# Editing an antibody Fv against a YlxR domain-containing protein

The target is a YlxR domain-containing protein from Bacilli.

Target sequence (its residues carry no prefix): MKKRKIPMRKSVVSGEMKPKKELVRITRSKEGEVALDPTGKLPGRGAYVDLDPAEVQKAWDKKILDRVLETKLSDEFYQELLDYVTHQKARKELFGDGK

Starting Fv (heavy chain H:, light chain L:, each numbered sequentially): VH: EVQLVESGGGLVQPGGSLRLSCATSGYTFSDYEIHWMRQAPGKGLEWVAGIIVESGKTSHNQRFMDRFTISVDKSTSTAYMQMNSLRAEDTAVYYCARTHDGDTDYDSMIFAVWGQGTLVTVSS VL: DIQMTQSPSSLSASVGDRVTITCRASQDIKFFLNWYQQKPGKAPKLLIYYARFLESGVPSRFSGSGSGTDYTLTISSLQPEDFATYYCQQADVVTSTFGQGTKVEIK

This is the structural model for those sequences.
Amino acid sequence: MKKRKIPMRKSVVSGEMKPKKELVRITRSKEGEVALDPTGKLPGRGAYVDLDPAEVQKAWDKKILDRVLETKLSDEFYQELLDYVTHQKARKELFGDGK
Amino acid sequence: EVQLVESGGGLVQPGGSLRLSCATSGYTFSDYEIHWMRQAPGKGLEWVAGIIVESGKTSHNQRFMDRFTISVDKSTSTAYMQMNSLRAEDTAVYYCARTHDGDTDYDSMIFAVWGQGTLVTVSS
Amino acid sequence: DIQMTQSPSSLSASVGDRVTITCRASQDIKFFLNWYQQKPGKAPKLLIYYARFLESGVPSRFSGSGSGTDYTLTISSLQPEDFATYYCQQADVVTSTFGQGTKVEIK
């Protein structure tokens, strides 16, 4: 069976390799700005997290992204990330097909 | 070049039906969503319905109460909207749009590529 | 159902002016908001997505900001080609709602 290669990335929370479409990218710019990167195209150092609210909550509780990105992330940023992942997971469950 | 072309508009009497088509080209049809919007003369935009091409799952604006249904034909890369029980208030330009081409997890209702629209006039 | 209200409904401005358009949602929409530009007789064109990211090919004079229920589109220095109607659009989980539009006219 011939298929297109699907880009894989490692989640910094679960440690699992997953297709990029099952993850969300967070970036830190050279200037130290941290941002949610919905398209995966922002410049800077990136980290990937599962599209799973429980995994984001774990990252928040343990400050995993602070260590990986080597900067302090605000509670407001972690809340934005949690809200984003919650929305995207709900959408995938209602619209998506797990194929 | 990504292209969406709507067709099937025209004049129809109240209570009538029309099927709109959205012919797509220049990209992999099943990788995206197709959404229909409409715009009554002199008025704003209104979201009508959307379909995830790969799965065939749909979402509808409940304002239209199942009078409009959408479908796809993957073999022709074409989306359809069947409009039934048409009313004068359904007179509008109807647009189809494709969602954003991001290569990440952002699966969203971001309408990045639009067709030129097709006019539906519901009048006696 | 989420309601989106734009302010103002119309405005007049001169080339070079800073223009600010606001969009208020009936509930917290958590940055799931996009902005479109539409010229007469044309389809809408995406400008801003996820409240603040500039679509490819859109001039940098356009920017988006806001959070919660209140969002803003700013044109830092209005150009002749920017006279158009602007729409915000809320992207909920499975539904979407547009604002009523803001017409930007030449003064």
């Amino acid at each position: 069976m011939k298929k297109r290669k699907i880009p894989m990335r490692k989640s910094v929370v679960s440690g699992e390799m997953k297709p990029k479409k099952e993850l969300v990218r967070i970036t830190r710019s050279k200037e130290g700005e941290v941002a949610l990167d919905p398209t995966g195209k922002l410049p800077g150092r990136g980290a990937y997290v599962d599209l799973d609210p429980a995994e984001v909550q774990k990252a928040w509780d343990k400050k995993i992204l602070d260590r990986v990105l080597e900067t302090k992330l605000s509670d407001e940023f972690y809340q934005e990330l949690l809200d984003y992942v919650t929305h995207q997971k709900a959408r995938k469950e209602l619209f998506g097909d797990g194929k | 070049e990504v292209q969406l072309v709507e067709s099937g508009g025209g004049l129809v009497q109240p209570g009538g039906s029309l099927r709109l088509s959205c012919a797509t080209s220049g990209y992999t049809f099943s990788d995206y969503e197709i959404h229909w919007m409409r715009q009554a003369p002199g008025k704003g935009l209104e979201w009508v319905a959307g379909i995830i091409v790969e799965s065939g799952k749909t979402s509808h604006n409940q304002r239209f109460m199942d009078r409009f249904t959408i479908s796809v034909d993957k073999s022709t890369s074409t989306a359809y909207m069947q409009m039934n029980s048409l009313r004068a208030e359904d007179t509008a330009v109807y647009y189809c749009a494709r969602t954003h081409d991001g290569d990440t997890d952002y699966d969203s209702m971001i309408f990045a590529v639009w067709g030129q629209g097709t006019l539906v006039t519901v009048s006696s | 159902d989420i309601q989106m209200t734009q302010s103002p409904s119309s405005l007049s401005a001169s080339v070079g002016d800073r223009v600010t358009i606001t969009c208020r949602a009936s509930q917290d929409i958590k940055f799931f908001l996009n902005w479109y530009q539409q010229k007469p007789g044309k389809a809408p064109k995406l400008l801003i997505y996820y409240a603040r990211f500039l679509e490819s090919g859109v001039p940098s004079r356009f920017s988006g900001s806001g959070s919660g229920t209140d969002y803003t589109l700013t044109i830092s220095s209005l150009q002749p080609e920017d006279f158009a109607t602007y729409y915000c659009q809320q992207a909920d989980v499975v539904t979407s709602t547009f604002g009523q539009g803001t017409k930007v006219e030449i003064k």

All structures and binding effects here were computed, not measured.

## CDR-H3 and the neighboring loops

The first mutant combined H:Y106N in CDR-H3 with L:F53M in CDR-L2, and predicted binding was stronger. The tyrosine had packed against target residues P38, Y84 and Q88, whereas asparagine made no lasting contact. The methionine kept L42 but let go of P38, as did L:Y50. In exchange, H:D103 settled against T39, and H:T104 added hydrogen bonds to Y84 and, backbone to backbone, to P38. Removing a bulky ring may have let CDR-H3 seat better, though neither edit was tested alone. Both were carried forward in the template, the best design so far.

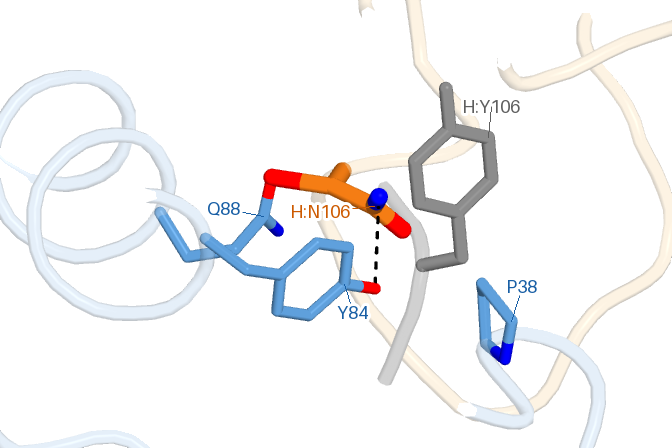
H:Y106N beside P38, Y84 and Q88, with the old side chain gray, the new one orange and target residues blue. Each close-up shows one of several predicted models, with close polar atoms joined by dashes; the discussion ignores those that don't recur across predictions.

H:I52F in CDR-H2, L:Y49S in the framework and L:D92W in CDR-L3 left predicted binding essentially unchanged. Phenylalanine rested on F95 as isoleucine had. Tryptophan gained packing and a backbone hydrogen bond at H87, but serine gave up T39, L:V93 slipped off H87 and A90, and H:D101 lost its salt bridge to K41. Gains and losses apparently cancelled, and the template stayed.

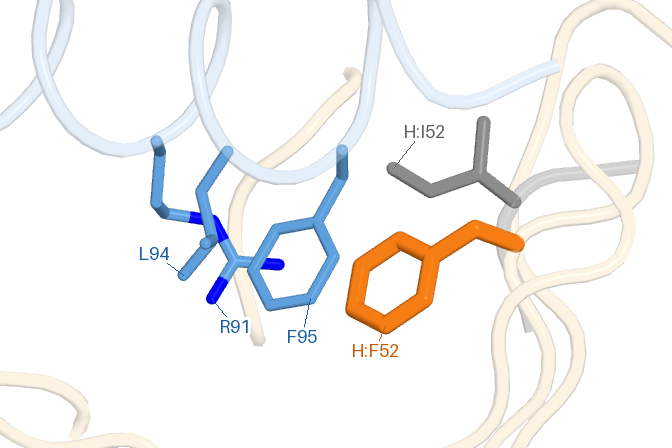
H:I52F with R91, L94 and F95.

With H:D103S in CDR-H3, L:Y49R and L:V93T in CDR-L3, the mutant came out far behind in the prediction. It could not be placed reliably on the target, so only the old contacts offer clues. H:D103 had formed a salt bridge with K20 and a backbone hydrogen bond with T39, L:Y49 had leaned on T39, and L:V93 had covered H87, A90 and R91. Polar replacements may have weakened this packing.

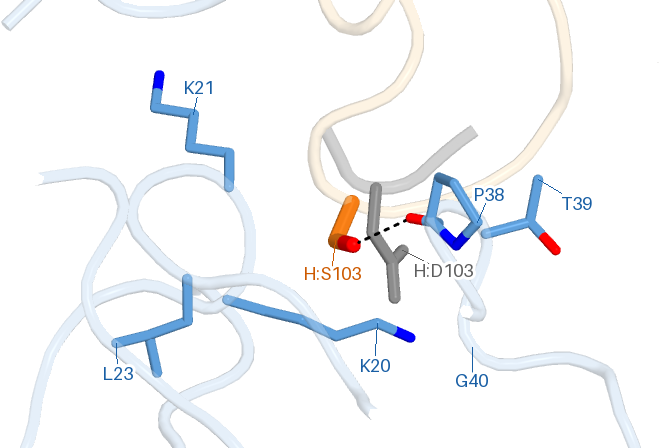
H:D103S among K20, K21, L23, P38, T39 and G40.

Predicted binding was also much weaker for H:S59R in CDR-H2, H:D101L in CDR-H3 and L:Y50E in CDR-L2, with no dependable model of the complex. H:S59 had touched F95, and H:D101 had paired with K41, which leucine cannot do. L:Y50 had packed on L36 and Y84 and hydrogen-bonded to E80, so glutamate there would plausibly face a like charge.

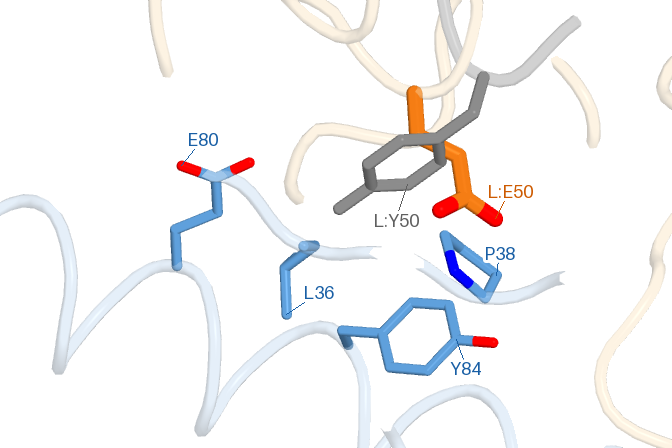
L:Y50E with L36, P38, E80 and Y84.

Two CDR-H3 edits, H:D103E and H:N106P, were together computed to be strongly unfavorable. The binding pose became uncertain. Glutamate preserved the charge that had paired with K20, but its extra length may not have fitted. H:N106 had no stable target contact to lose, yet proline could have distorted the loop by restricting its backbone.

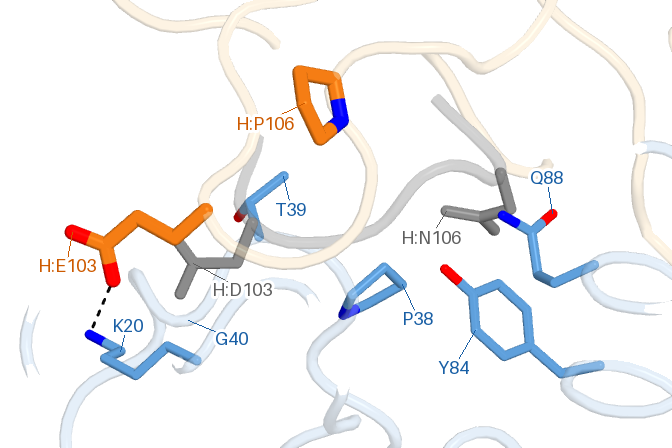
H:D103E and H:N106P with K20, P38, T39, G40, Y84 and Q88.

## The light-chain loops and the heavy-chain flank

A mutant carrying H:T28R in CDR-H1, H:G102N in CDR-H3 and L:V93W fell far behind in the prediction. Arginine brought positive charge close to R4, which threonine had only grazed. Asparagine pressed on T39, and tryptophan kept H87 and R91 while exchanging A90 for L94. Meanwhile, H:D103 and H:T104 lost the contacts gained in the first mutant. Repulsion and a displaced CDR-H3 may have outweighed the new packing.

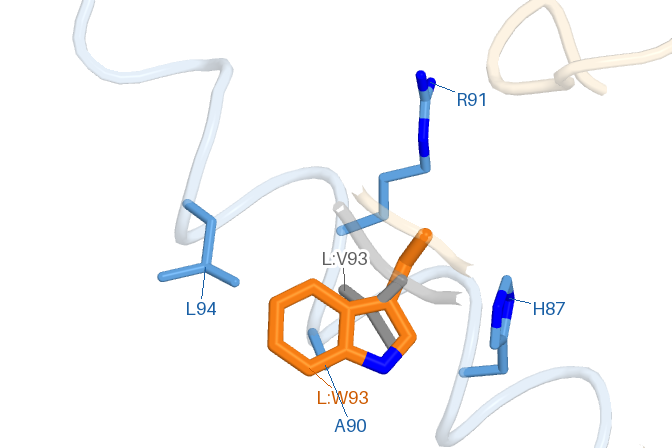
L:V93W against H87, A90, R91 and L94.

Pairing H:S108P in CDR-H3 with L:R52M in CDR-L2 made predicted binding much weaker. No convincing pose emerged. The serine had merely brushed R91, so any harm from proline probably came through loop shape. The arginine had formed a salt bridge with E80, which neutral methionine cannot replace.

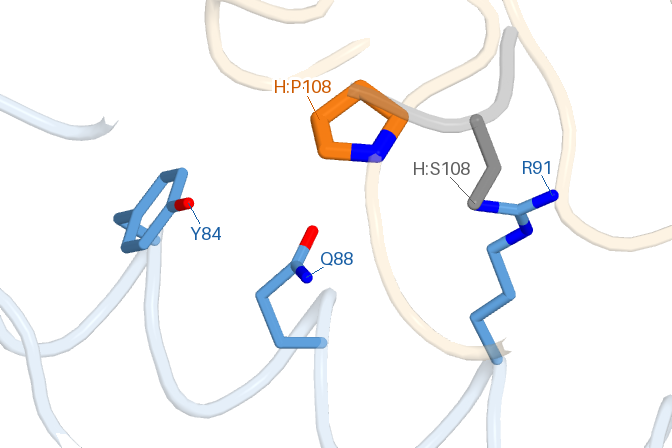
H:S108P near Y84, Q88 and R91.

H:D31N in CDR-H1, H:D103L and L:F32Y in CDR-L1 were computed to be highly unfavorable as a set, and the model could not settle on a pose. H:D31 had hardly reached R4. Leucine put a larger, uncharged group where H:D103 had met K20 and T39, while tyrosine added a hydroxyl to a ring packed against Y84 and H87. Crowding at either site was possible.

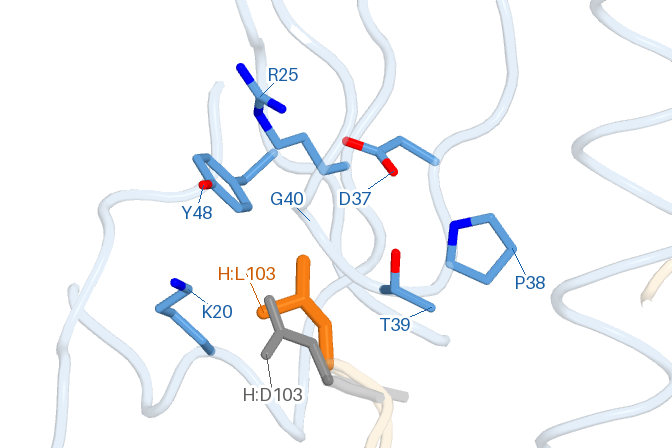
H:D103L among K20, R25, D37, P38, T39, G40 and Y48.

For H:D105Q in CDR-H3 with L:F31T in CDR-L1, predicted binding was far weaker. Glutamine reached P38, whereas the template's aspartate had held no steady contact. Threonine, however, lost the phenylalanine's packing on E80. The L:K30 salt bridge to D83, the L:Y50 hydrogen bond to E80 and the L:V93 contact with H87 also disappeared, suggesting a looser light-chain hold on that helix.

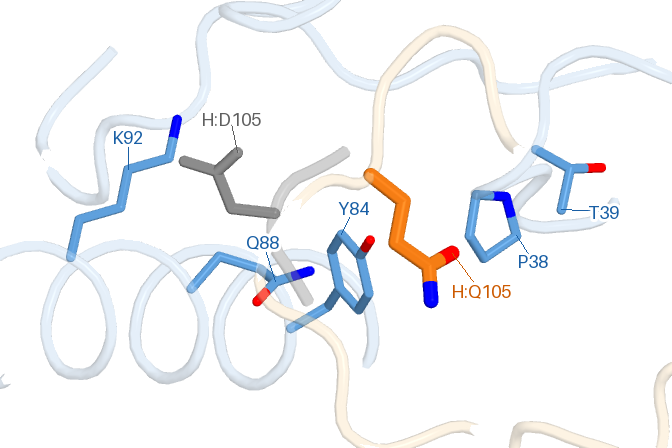
H:D105Q with P38, T39, Y84, Q88 and K92.

## The target loop at P38 and T39

Three CDR-H3 edits, H:H100L, H:D103V and H:D105S, came out ahead in the prediction. Leucine packed on T39, which histidine had scarcely touched. Valine gave up the K20 salt bridge but still packed on K20 and T39, reached Y48, and extended the backbone hydrogen bonding from T39 to P38. Serine lay against P38 and bonded to its backbone through both main chain and side chain. Compact residues seemed to let the two backbones pair closely, and the salt bridge was dispensable in this combination. All three edits entered the template, with their individual shares unknown.

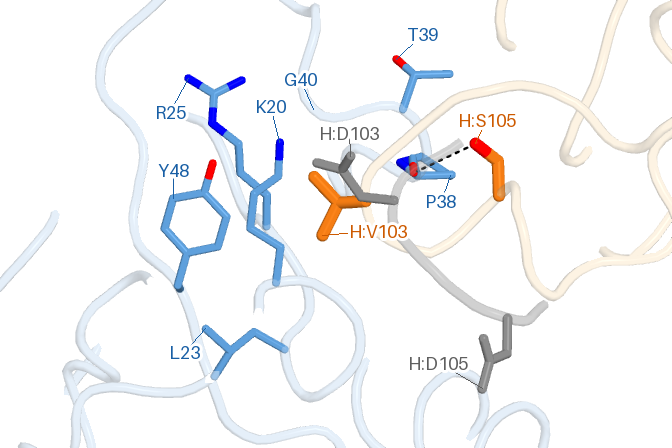
H:D103V and H:D105S with K20, L23, R25, P38, T39, G40 and Y48.

The reversion H:S105D, together with L:M53K, gave weaker predicted binding. Aspartate still touched P38 and found a hydrogen bond to Y84, but serine's bonds to the P38 backbone were gone. Unlike a hydroxyl, a carboxylate cannot donate a hydrogen bond to a carbonyl. Lysine traded L42 for P38 and a bond to the L36 backbone, while L:Y50 lost its bond to E80. Either edit could have contributed.

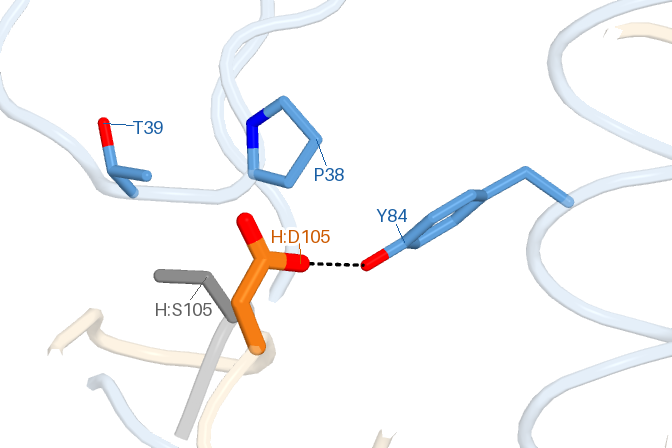
H:S105D beside P38, T39 and Y84.

## The C-terminal helix and tail

H:H35W in CDR-H1, with H:I51Y and H:T58L in CDR-H2, was computed to be about neutral. Position H:35 only skimmed the target before and after, and H:51 made no stable contact. Leucine lost the threonine's backbone bond with G96, and L:V94 left L94, but H:S55 and H:K57 gained bonds to the backbones of F95 and G96. The target's tail seemed to accept another arrangement without benefit, so the template was kept.

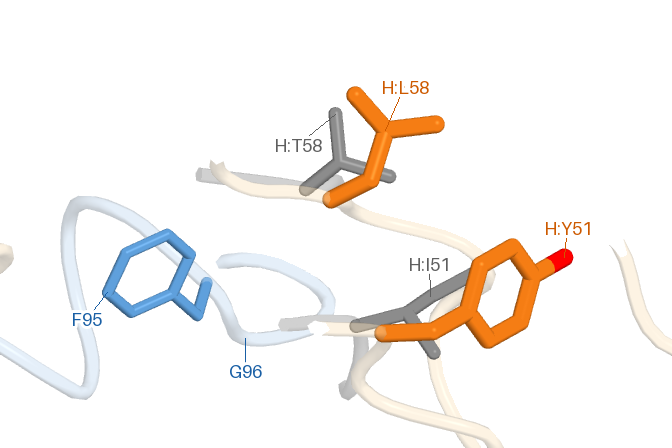
H:T58L and H:I51Y with F95 and G96.

The mutant with H:G50Y in CDR-H2, H:V103F and L:F32H finished far behind in the prediction. Its placement was unreliable. Large rings replaced a glycine at the edge of F95 and a valine fitted among K20, T39 and Y48, and either might have lacked room. Histidine also offered Y84 and H87 a more polar surface than phenylalanine had.

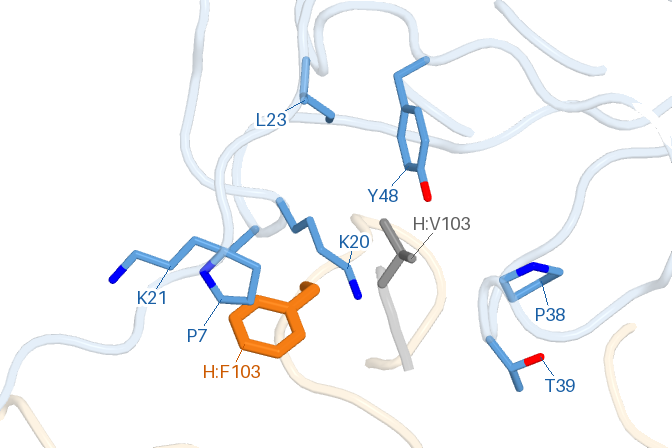
H:V103F, laid onto the template's pose, with P7, K20, K21, L23, P38, T39 and Y48.

In CDR-L3, L:V93E with L:V94I proved strongly unfavorable in the computation. Isoleucine preserved the packing on L94 and F95. Glutamate lost valine's hold on H87, A90 and R91 and formed no salt bridge with that arginine. H:M109 gained contact with R91, but H:D107 lost its backbone bond there, and L:K30 parted from D83. The contacts pointed to glutamate as the likelier cause: this site seemed to favor nonpolar packing despite the nearby positive charge.

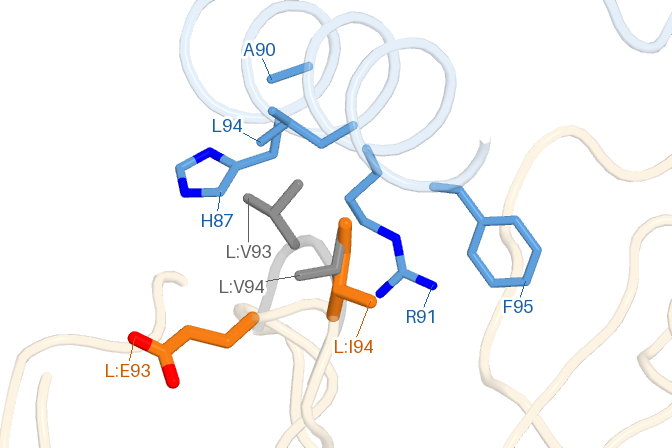
L:V94I and L:V93E with H87, A90, R91, L94 and F95.

Predicted binding became much weaker with H:K57E in CDR-H2, H:D107T in CDR-H3 and L:F32S, and no trustworthy pose was found. The lysine had lain on F95 and G96. The aspartate had paired with K92 while its backbone bonded to Q88 and R91. Threonine removed that charge, and serine removed the ring facing Y84 and H87, so several anchors were probably disturbed together.

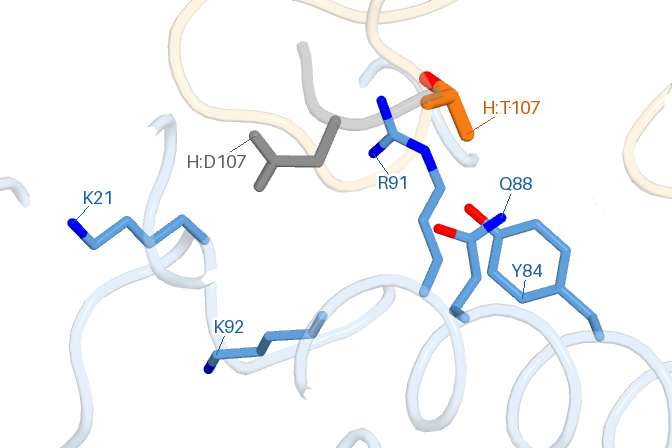
H:D107T near K21, Y84, Q88, R91 and K92.

H:S105D, this time with L:R52K, came out behind in the prediction. Lysine maintained the salt bridge to E80, whereas aspartate lost serine's packing and hydrogen bonds at P38 and only grazed Q88. Because both mutants containing H:S105D fell behind, serine appeared the better fit, although it was never tested alone.

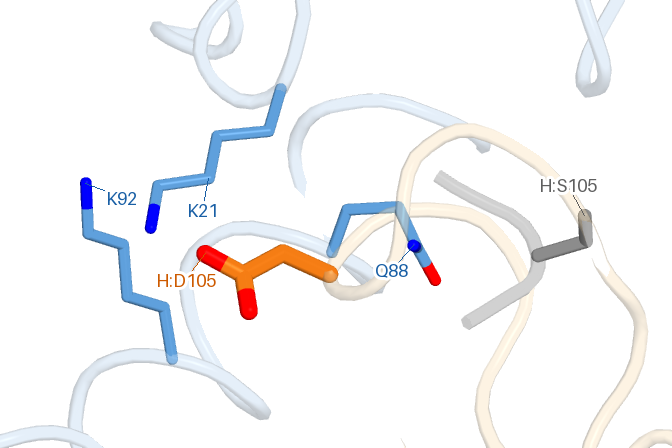
H:S105D with K21, Q88 and K92, the template laid onto the mutant's pose.

## The interface as a whole

The best design carried H:H100L, H:D103V, H:D105S, H:Y106N and L:F53M. Its predicted binding was much stronger than that of the starting Fv, and its interface was modelled with confidence.

Final sequence: VH: EVQLVESGGGLVQPGGSLRLSCATSGYTFSDYEIHWMRQAPGKGLEWVAGIIVESGKTSHNQRFMDRFTISVDKSTSTAYMQMNSLRAEDTAVYYCARTLDGVTSNDSMIFAVWGQGTLVTVSS VL: DIQMTQSPSSLSASVGDRVTITCRASQDIKFFLNWYQQKPGKAPKLLIYYARMLESGVPSRFSGSGSGTDYTLTISSLQPEDFATYYCQQADVVTSTFGQGTKVEIK

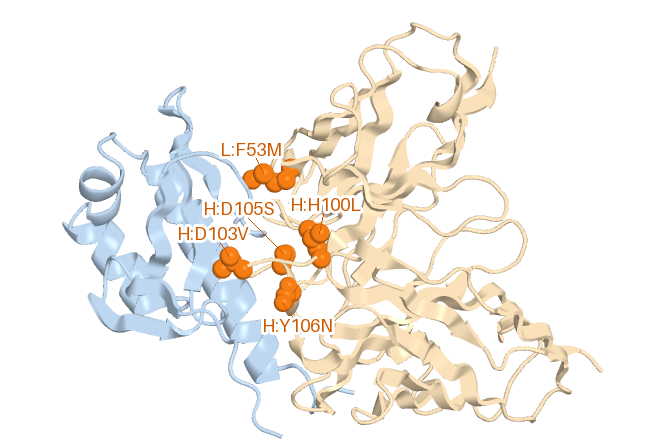
The final complex, with the target pale blue, the binder pale orange and side chains that differ from the start as orange spheres.

The predictions favored a CDR-H3 that paired its backbone with P38 and T39. That arrangement used leucine at H:100, compact valine at H:103, small hydroxyl side chains at H:104 and H:105, and asparagine rather than tyrosine at H:106. Acidic H:E33, H:D101 and H:D107 met R91, K41 and K92, respectively.

Along the target helix, the favored light chain offered aromatic rings at L:31, L:32 and L:50 for E80, Y84 and H87, and positive charges at L:30 and L:52 for D83 and E80. Nonpolar L:M53 covered L42, while valines at L:93 and L:94 covered H87, A90, R91, L94 and F95. Edits to CDR-H2 around F95 were sometimes tolerated but brought no predicted gain.

With the caution that every edit was tested alongside others, the predictions argued against proline at H:106 or H:108, long or bulky residues at H:103, aspartate or glutamine at H:105, and replacing L:F32 or L:V93. They also disfavored placing like charges beside R4 or E80.